Client: Which surface of the target, an anti-sigma factor antagonist from Catellatospora, does this nanobody cover?

Target: MAVADDRVTHTTVVHGDVCRVELVGDIDMAVTEDLAGWLTTAIDTTGCRLLELDLSQTLFLDSTGITALLRVRQYADGRGVGFKCVDPAPFVRRIFDVTGVTPYLT

Starting nanobody: EVQLQASGGGFVQPGGSLRLSCAASGATFSNAAMGWFRQAPGKEREFVSAIASGRGPEHYYADSVKGRFTISRDNSKNTVYLQMNSLRAEDTATYYCAWNPKPGFSPDGAYWGQGTQVTVSS

Predicted starting complex, target first:
């Protein structure tokens, strides 16, 4: 098994003070700790003021994924870095809405 | 104590190339992010490129330099390099290398080298 998770791919672009990470693939328990690590490493490495997670190509996200994203938000907050999920696909947006995390993650 | 020594700046015409080097002492690269930031007169310091270790992509680039700049590392020399190709006038700045053993680029966690000037002018 590769060290990087090749079931979910991610691309990172830094523009000014904004770091944008685009995910392709689904977020389940197998990926959740890697995801948190990717996002917190991006914060630490780029020195960004805002981290955006592009979820437009993520079709599935479970409660473990929600918890991981909230942990990333807390990590970012502790460093004065904004964090938000952008362009969630319809199913993910519904999950955010029914779990009540939309105002914290978007 | 970490010490960083950046070099390789200079004057170059648009379209030209330069290679920056940053040698580190007192640090282990496998535990840290190393990178390049730049600051033009009258502007805030901005991110250029970095090498991380651990999870995620090894290389990070600002959108403005992606495809033109390449960051690399030689662990045997504790040195990070920035190959800058297709240089433009807007790349003119003082370039600083940075090393961060801790999360975030806080004053307590980041070490900064002396800057090296890059001037791109016809």
């Amino acid at each position: 098994m590769a060290v990087a998770d090749d079931r979910v791919t991610h691309t990172t672009v830094v523009h000014g003070d904004v770091c944008r990470v685009e995910l392709v693939g689904d977020i389940d328990m197998a990926v959740t700790e890697d995801l948190a690590g990717w996002l917190t490493t991006a914060i630490d490495t780029t020195g960004c003021r805002l981290l955006e997670l592009d979820l437009s190509q993520t079709l599935f996200l479970d409660s473990t994924g929600i918890t991981a994203l909230l942990r990333v938000r807390q990590y970012a907050d502790g460093r004065g870095v904004g964090f938000k999920c952008v362009d969630p696909a319809p199913f993910v947006r519904r999950i955010f809405d029914v779990t009540g995390v939309t105002p914290y993650l978007t | 104590e970490v010490q960083l020594q950046a070099s390789g700046g200079g004057f170059v015409q648009p379209g030209g190339s330069l290679r920056l080097s940053c040698a580190a002492s007192g640090a282990t690269f496998s535990n840290a992010a190393m990178g390049w930031f730049r600051q033009a007169p009258g502007k805030e310091r901005e991110f250029v490129s970095a090498i991380a270790s651990g999870r995620g992509p090894e290389h990070y680039y600002a959108d403005s330099v992606k495809g033109r700049f390449t960051i690399s590392r030689d662990n045997s020399k504790n040195t990070v390099y920035l190959q800058m190709n297709s240089l433009r006038a807007e790349d003119t700045a003082t370039y600083y290398c940075a090393w961060n053993p801790k999360p975030g680029f806080s004053p307590d966690g980041a070490y900064w080298g002396q800057g090296t000037q890059v001037t791109v002018s016809s």

Consultant: It covers a helix running through target D34 to T46 and the neighbouring strand, H10 to H15. Numbering is sequential along each chain, with no antibody scheme. All structures and outcomes here are predictions, not measurements.

Client: What does the first trial, R55K+N100L+F105L, do?

Consultant: Predicted binding is reduced. In the binder, CDR2's R55 forms a salt bridge with target D34 and lies against G37, while in CDR3, N100 grazes target D44 and F105 rests on T45. The variant has no reliable pose, and no single substitution can be blamed.

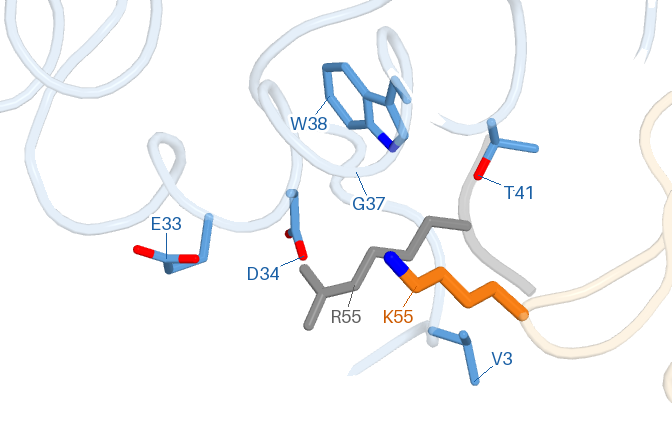
R55K overlaid on the earlier pose near target D34 and G37, with the old side chain gray, the new one orange and target residues blue. Only one of the repeated predictions is pictured each time, with dashes for its possible hydrogen bonds; the text follows the consensus of the predictions, so the two can differ.

Client: And A33V+R55N+P103S?

Consultant: The predicted effect is negative. Binder A33, in CDR1, sits against target T45, and P103, in CDR3, brushes D44, Y75 and R79. Asparagine gives up the charge that pairs with D34, but with simultaneous changes and an uncertain pose, the cause stays open.

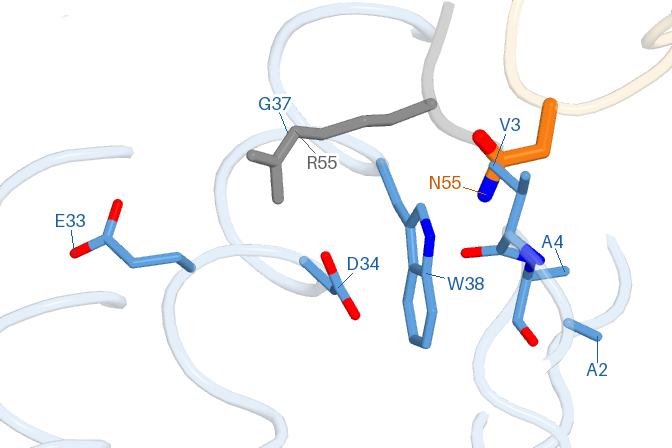
R55N overlaid on the earlier pose near target E33, D34 and G37.

Client: What about F105W?

Consultant: Predicted binding is essentially unchanged. Tryptophan keeps the contact with target T45, hydrogen-bonds to its backbone and reaches G47. A larger ring apparently fits without paying off, so the starting design remains the template, the best design so far.

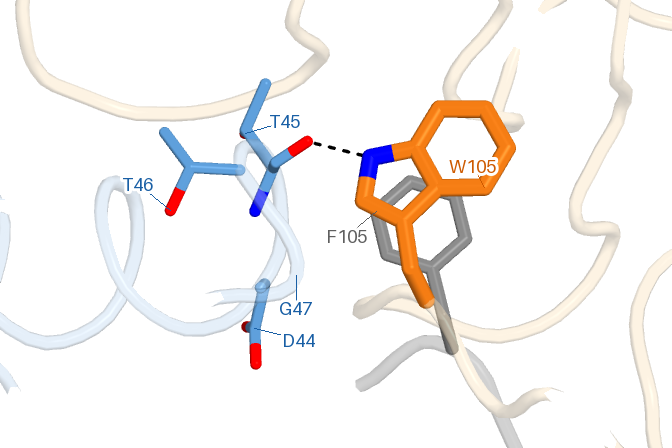
F105W beside target T45 and G47.

Client: P103V?

Consultant: This reduces predicted binding and leaves the pose uncertain. Proline makes only glancing target contacts, so its value may lie in restraining the CDR3 backbone.

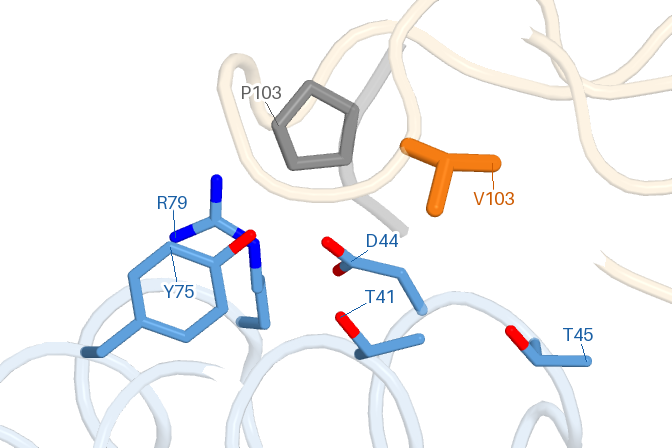
P103V overlaid on the earlier pose near target D44, Y75 and R79.

Client: How does F105Y fare?

Consultant: Its predicted effect is negative, with no dependable pose. Since tryptophan is tolerated, size alone is an unlikely cause. The added hydroxyl may be poorly accommodated near target T45.

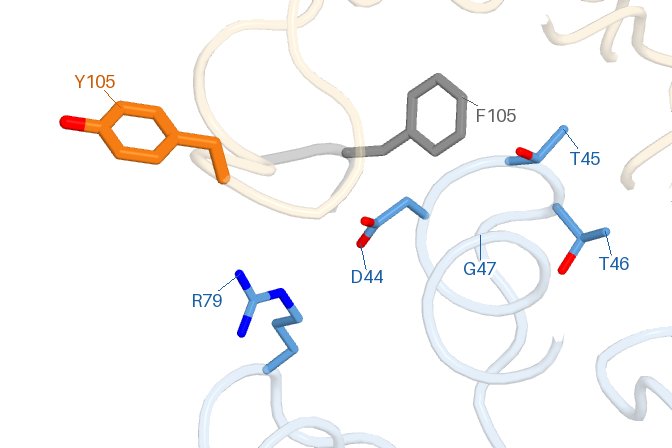
F105Y overlaid on the earlier pose near target T45 and G47.

Client: And G104Y, next door?

Consultant: Predicted binding is reduced. Binder G104 hydrogen-bonds through its backbone to target D44. A bulky ring might crowd that close approach, though the variant's placement is too uncertain to tell.

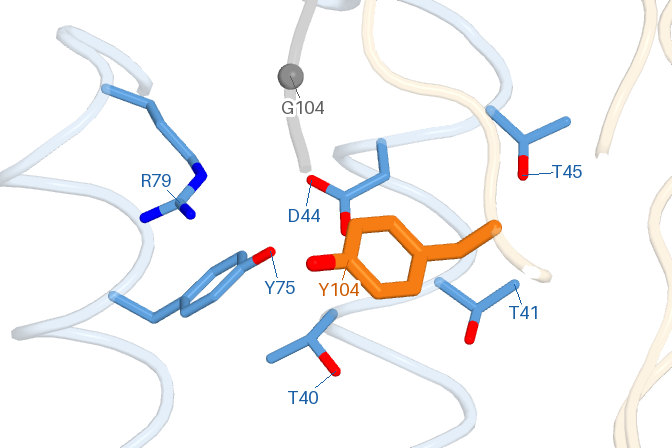
G104Y overlaid on the earlier pose near target T40, T41 and D44.

Client: What happens with A52V in CDR2?

Consultant: Predicted binding is improved. Alanine touches target T45, whereas valine spans T41 and T45, plausibly meeting the methyl groups of threonines one helical turn apart. Binder F37 also gains contact with target T46, and P103 now packs and hydrogen-bonds with T41. A52V enters the template.

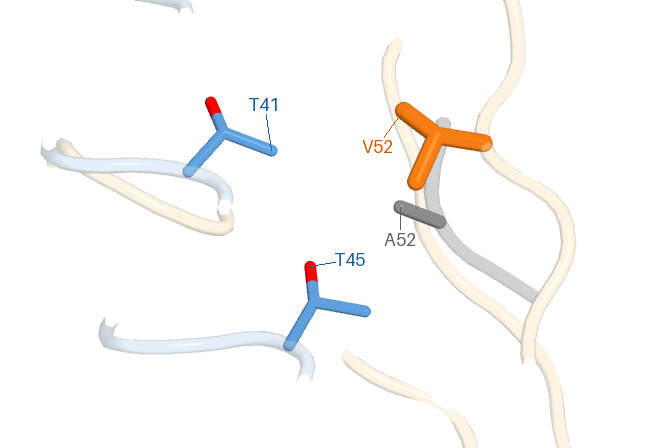
A52V beside target T41 and T45.

Client: What does E58Q do on that template?

Consultant: The predicted effect is strongly negative, and no reliable pose emerges. Binder E58, in CDR2, has no persistent target contact, so the contacts do not explain why removing its charge costs so much.

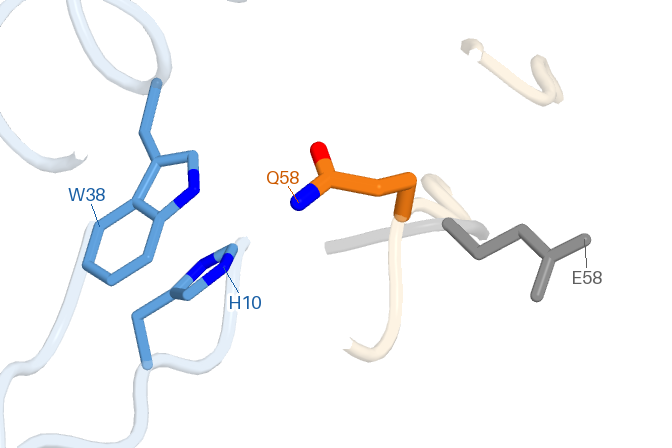
E58Q near target H10 and W38.

Client: And R55Y?

Consultant: It improves predicted binding. In this template the arginine rests only on target G37, without its earlier salt bridge. Tyrosine covers D34, G37 and W38, probably because a flat ring lies well over the helix where glycine leaves it open. Binder A33 loses touch with target T45, but R55Y is carried forward.

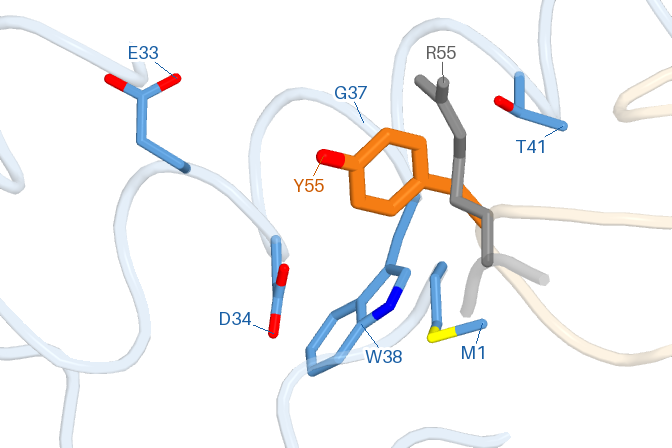
R55Y beside target D34, G37 and W38.

Client: What about E58Q+G104T+S106N?

Consultant: Predicted binding is improved, and all three join the template. The pose shifts, with binder Q58 now against target H10, W38 and T41. In CDR3, G104's backbone bonds to target T40 and D44 give way to T104 grazing T45, and N106 lacks S106's backbone bond to R79.

Binder H59 gains a backbone pairing with target T12, Y61 meets T11, and Y55's backbone bonds to W38, while framework F37 and F47 let go of the helix end. Closer engagement of the strand may outweigh the losses. No substitution earns the credit alone, and E58Q's earlier result suggests that its effect depends on context.

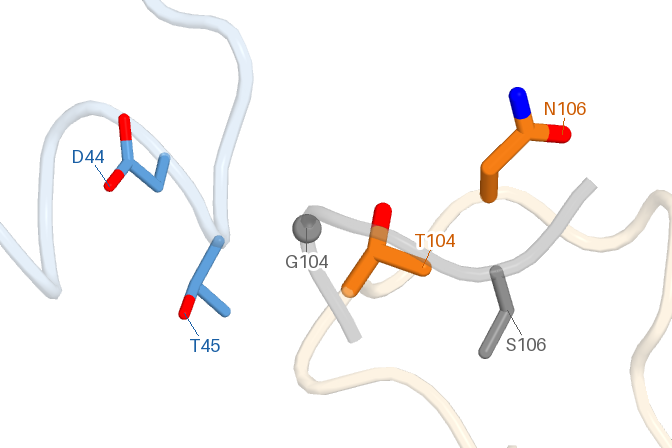
G104T and S106N near target D44 and T45, with the old binder overlaid on the new pose.

Client: Then Y55R+T104N+F105L?

Consultant: Predicted binding is sharply reduced, with no trustworthy pose. Binder Y55 contacts target G37 and W38, T104 skims T45, and F105 lies on T45 and T46, pairing backbones with T45. Losing tyrosine plausibly contributes, given the R55Y result, but this trial cannot separate the causes.

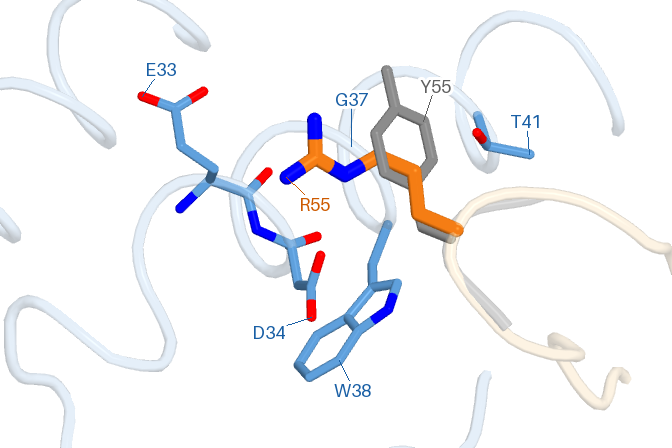
Y55R overlaid on the earlier pose near target D34, G37 and W38.

Client: How about V52T+P103F+F105Y?

Consultant: The predicted effect is negative and large, and the pose is unresolved. Binder V52 now only brushes target T41 and T45, while the backbones of P103 and F105 both bond to T45. Replacing proline and adding the hydroxyl at 105 each hurt earlier, so disturbance of this CDR3 segment is a reasonable guess.

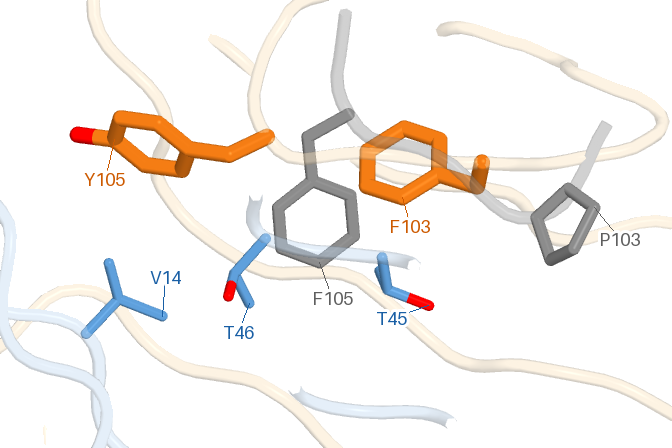
F105Y and P103F overlaid on the earlier pose near target V14, T45 and T46.

Client: What does A33L do?

Consultant: Predicted binding is improved, and the template takes it. Alanine has no lasting target contact here, whereas leucine just reaches T45. Binder D63 also gains a hydrogen bond to target H15, and F105 meets V14. So light a touch suggests a partly indirect benefit, perhaps through the seating of nearby loops.

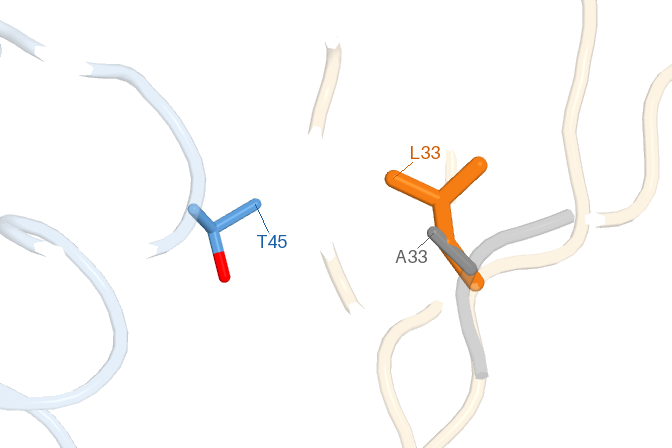
A33L beside target T45.

Client: And F105L by itself?

Consultant: Predicted binding stays about the same. Leucine loses contact with target V14 but keeps the packing on T45 and T46 and the backbone pairing with T45. An aromatic ring seems dispensable in this pose, though the template retains F105.

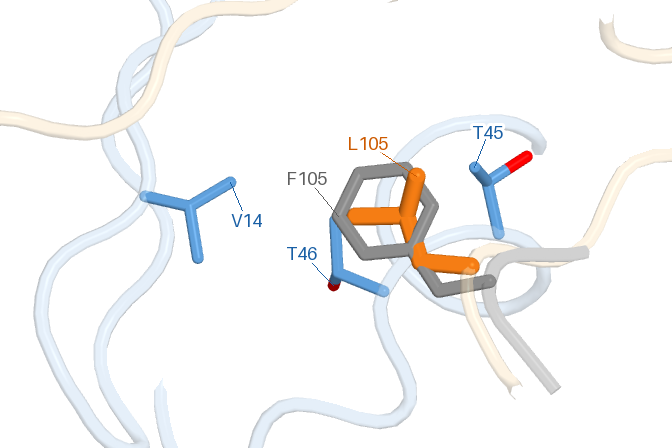
F105L near target V14, T45 and T46.

Client: F105V?

Consultant: The predicted effect is neutral, so the template stands. Valine keeps the same hold as leucine, and binder T104 adds a hydrogen bond to the backbone of target T45. The backbone pairing plus modest nonpolar packing appears sufficient.

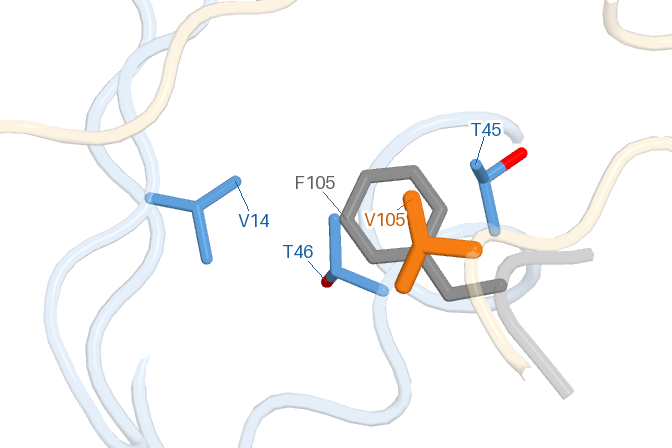
F105V near target V14, T45 and T46.

Client: What about Y55I?

Consultant: Predicted binding is reduced, and tyrosine stays. Isoleucine still lies on target D34 and G37, but the bond from position 55's backbone to W38 disappears. Binder Q58 gains a bond to W38's backbone, apparently without compensating. A branched side chain may seat less well here than a flat ring.

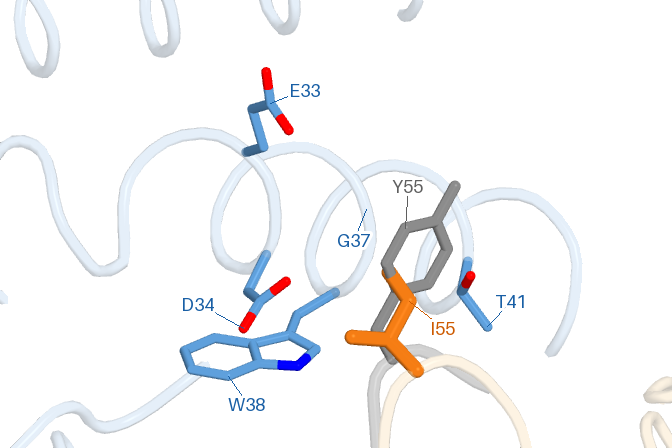
Y55I near target D34, G37 and W38.

Client: Which design is best overall?

Consultant: The one carrying A33L+A52V+R55Y+E58Q+G104T+S106N. Its predicted binding is greatly improved over the start, and its interface is confidently modelled.

Final nanobody: EVQLQASGGGFVQPGGSLRLSCAASGATFSNALMGWFRQAPGKEREFVSAIVSGYGPQHYYADSVKGRFTISRDNSKNTVYLQMNSLRAEDTATYYCAWNPKPTFNPDGAYWGQGTQVTVSS

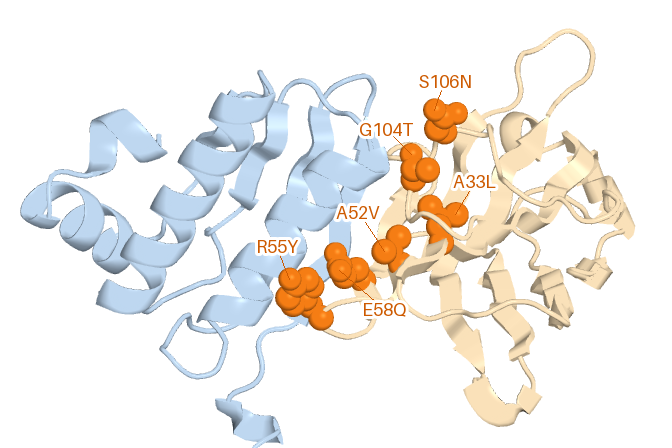
The whole final complex, with the target pale blue, the binder pale orange and side chains that differ from the start as orange spheres.

Client: So what does this target want from a binder?

Consultant: The predictions favor gripping both strand and helix. Along the strand, binder H59, Y61 and D63 pair backbones with target T12 and V14, F47 touches V14, and K66 forms a salt bridge with E22. Binder Y60 bridges from T12 to A42, T45 and T46. No trial varies these positions.

On the helix, they favor tyrosine at binder 55 over target D34, G37 and W38, and nonpolar side chains larger than alanine at 33 and 52. Position 103 does best as proline, and 105 accepts phenylalanine, leucine or valine, both positions bonding through their backbones to target T45. Q58 is favored only in the company of Y55, T104 and N106.

They argue against arginine or isoleucine in place of Y55, tyrosine at 104 or 105, replacing P103, and making E58Q on its own.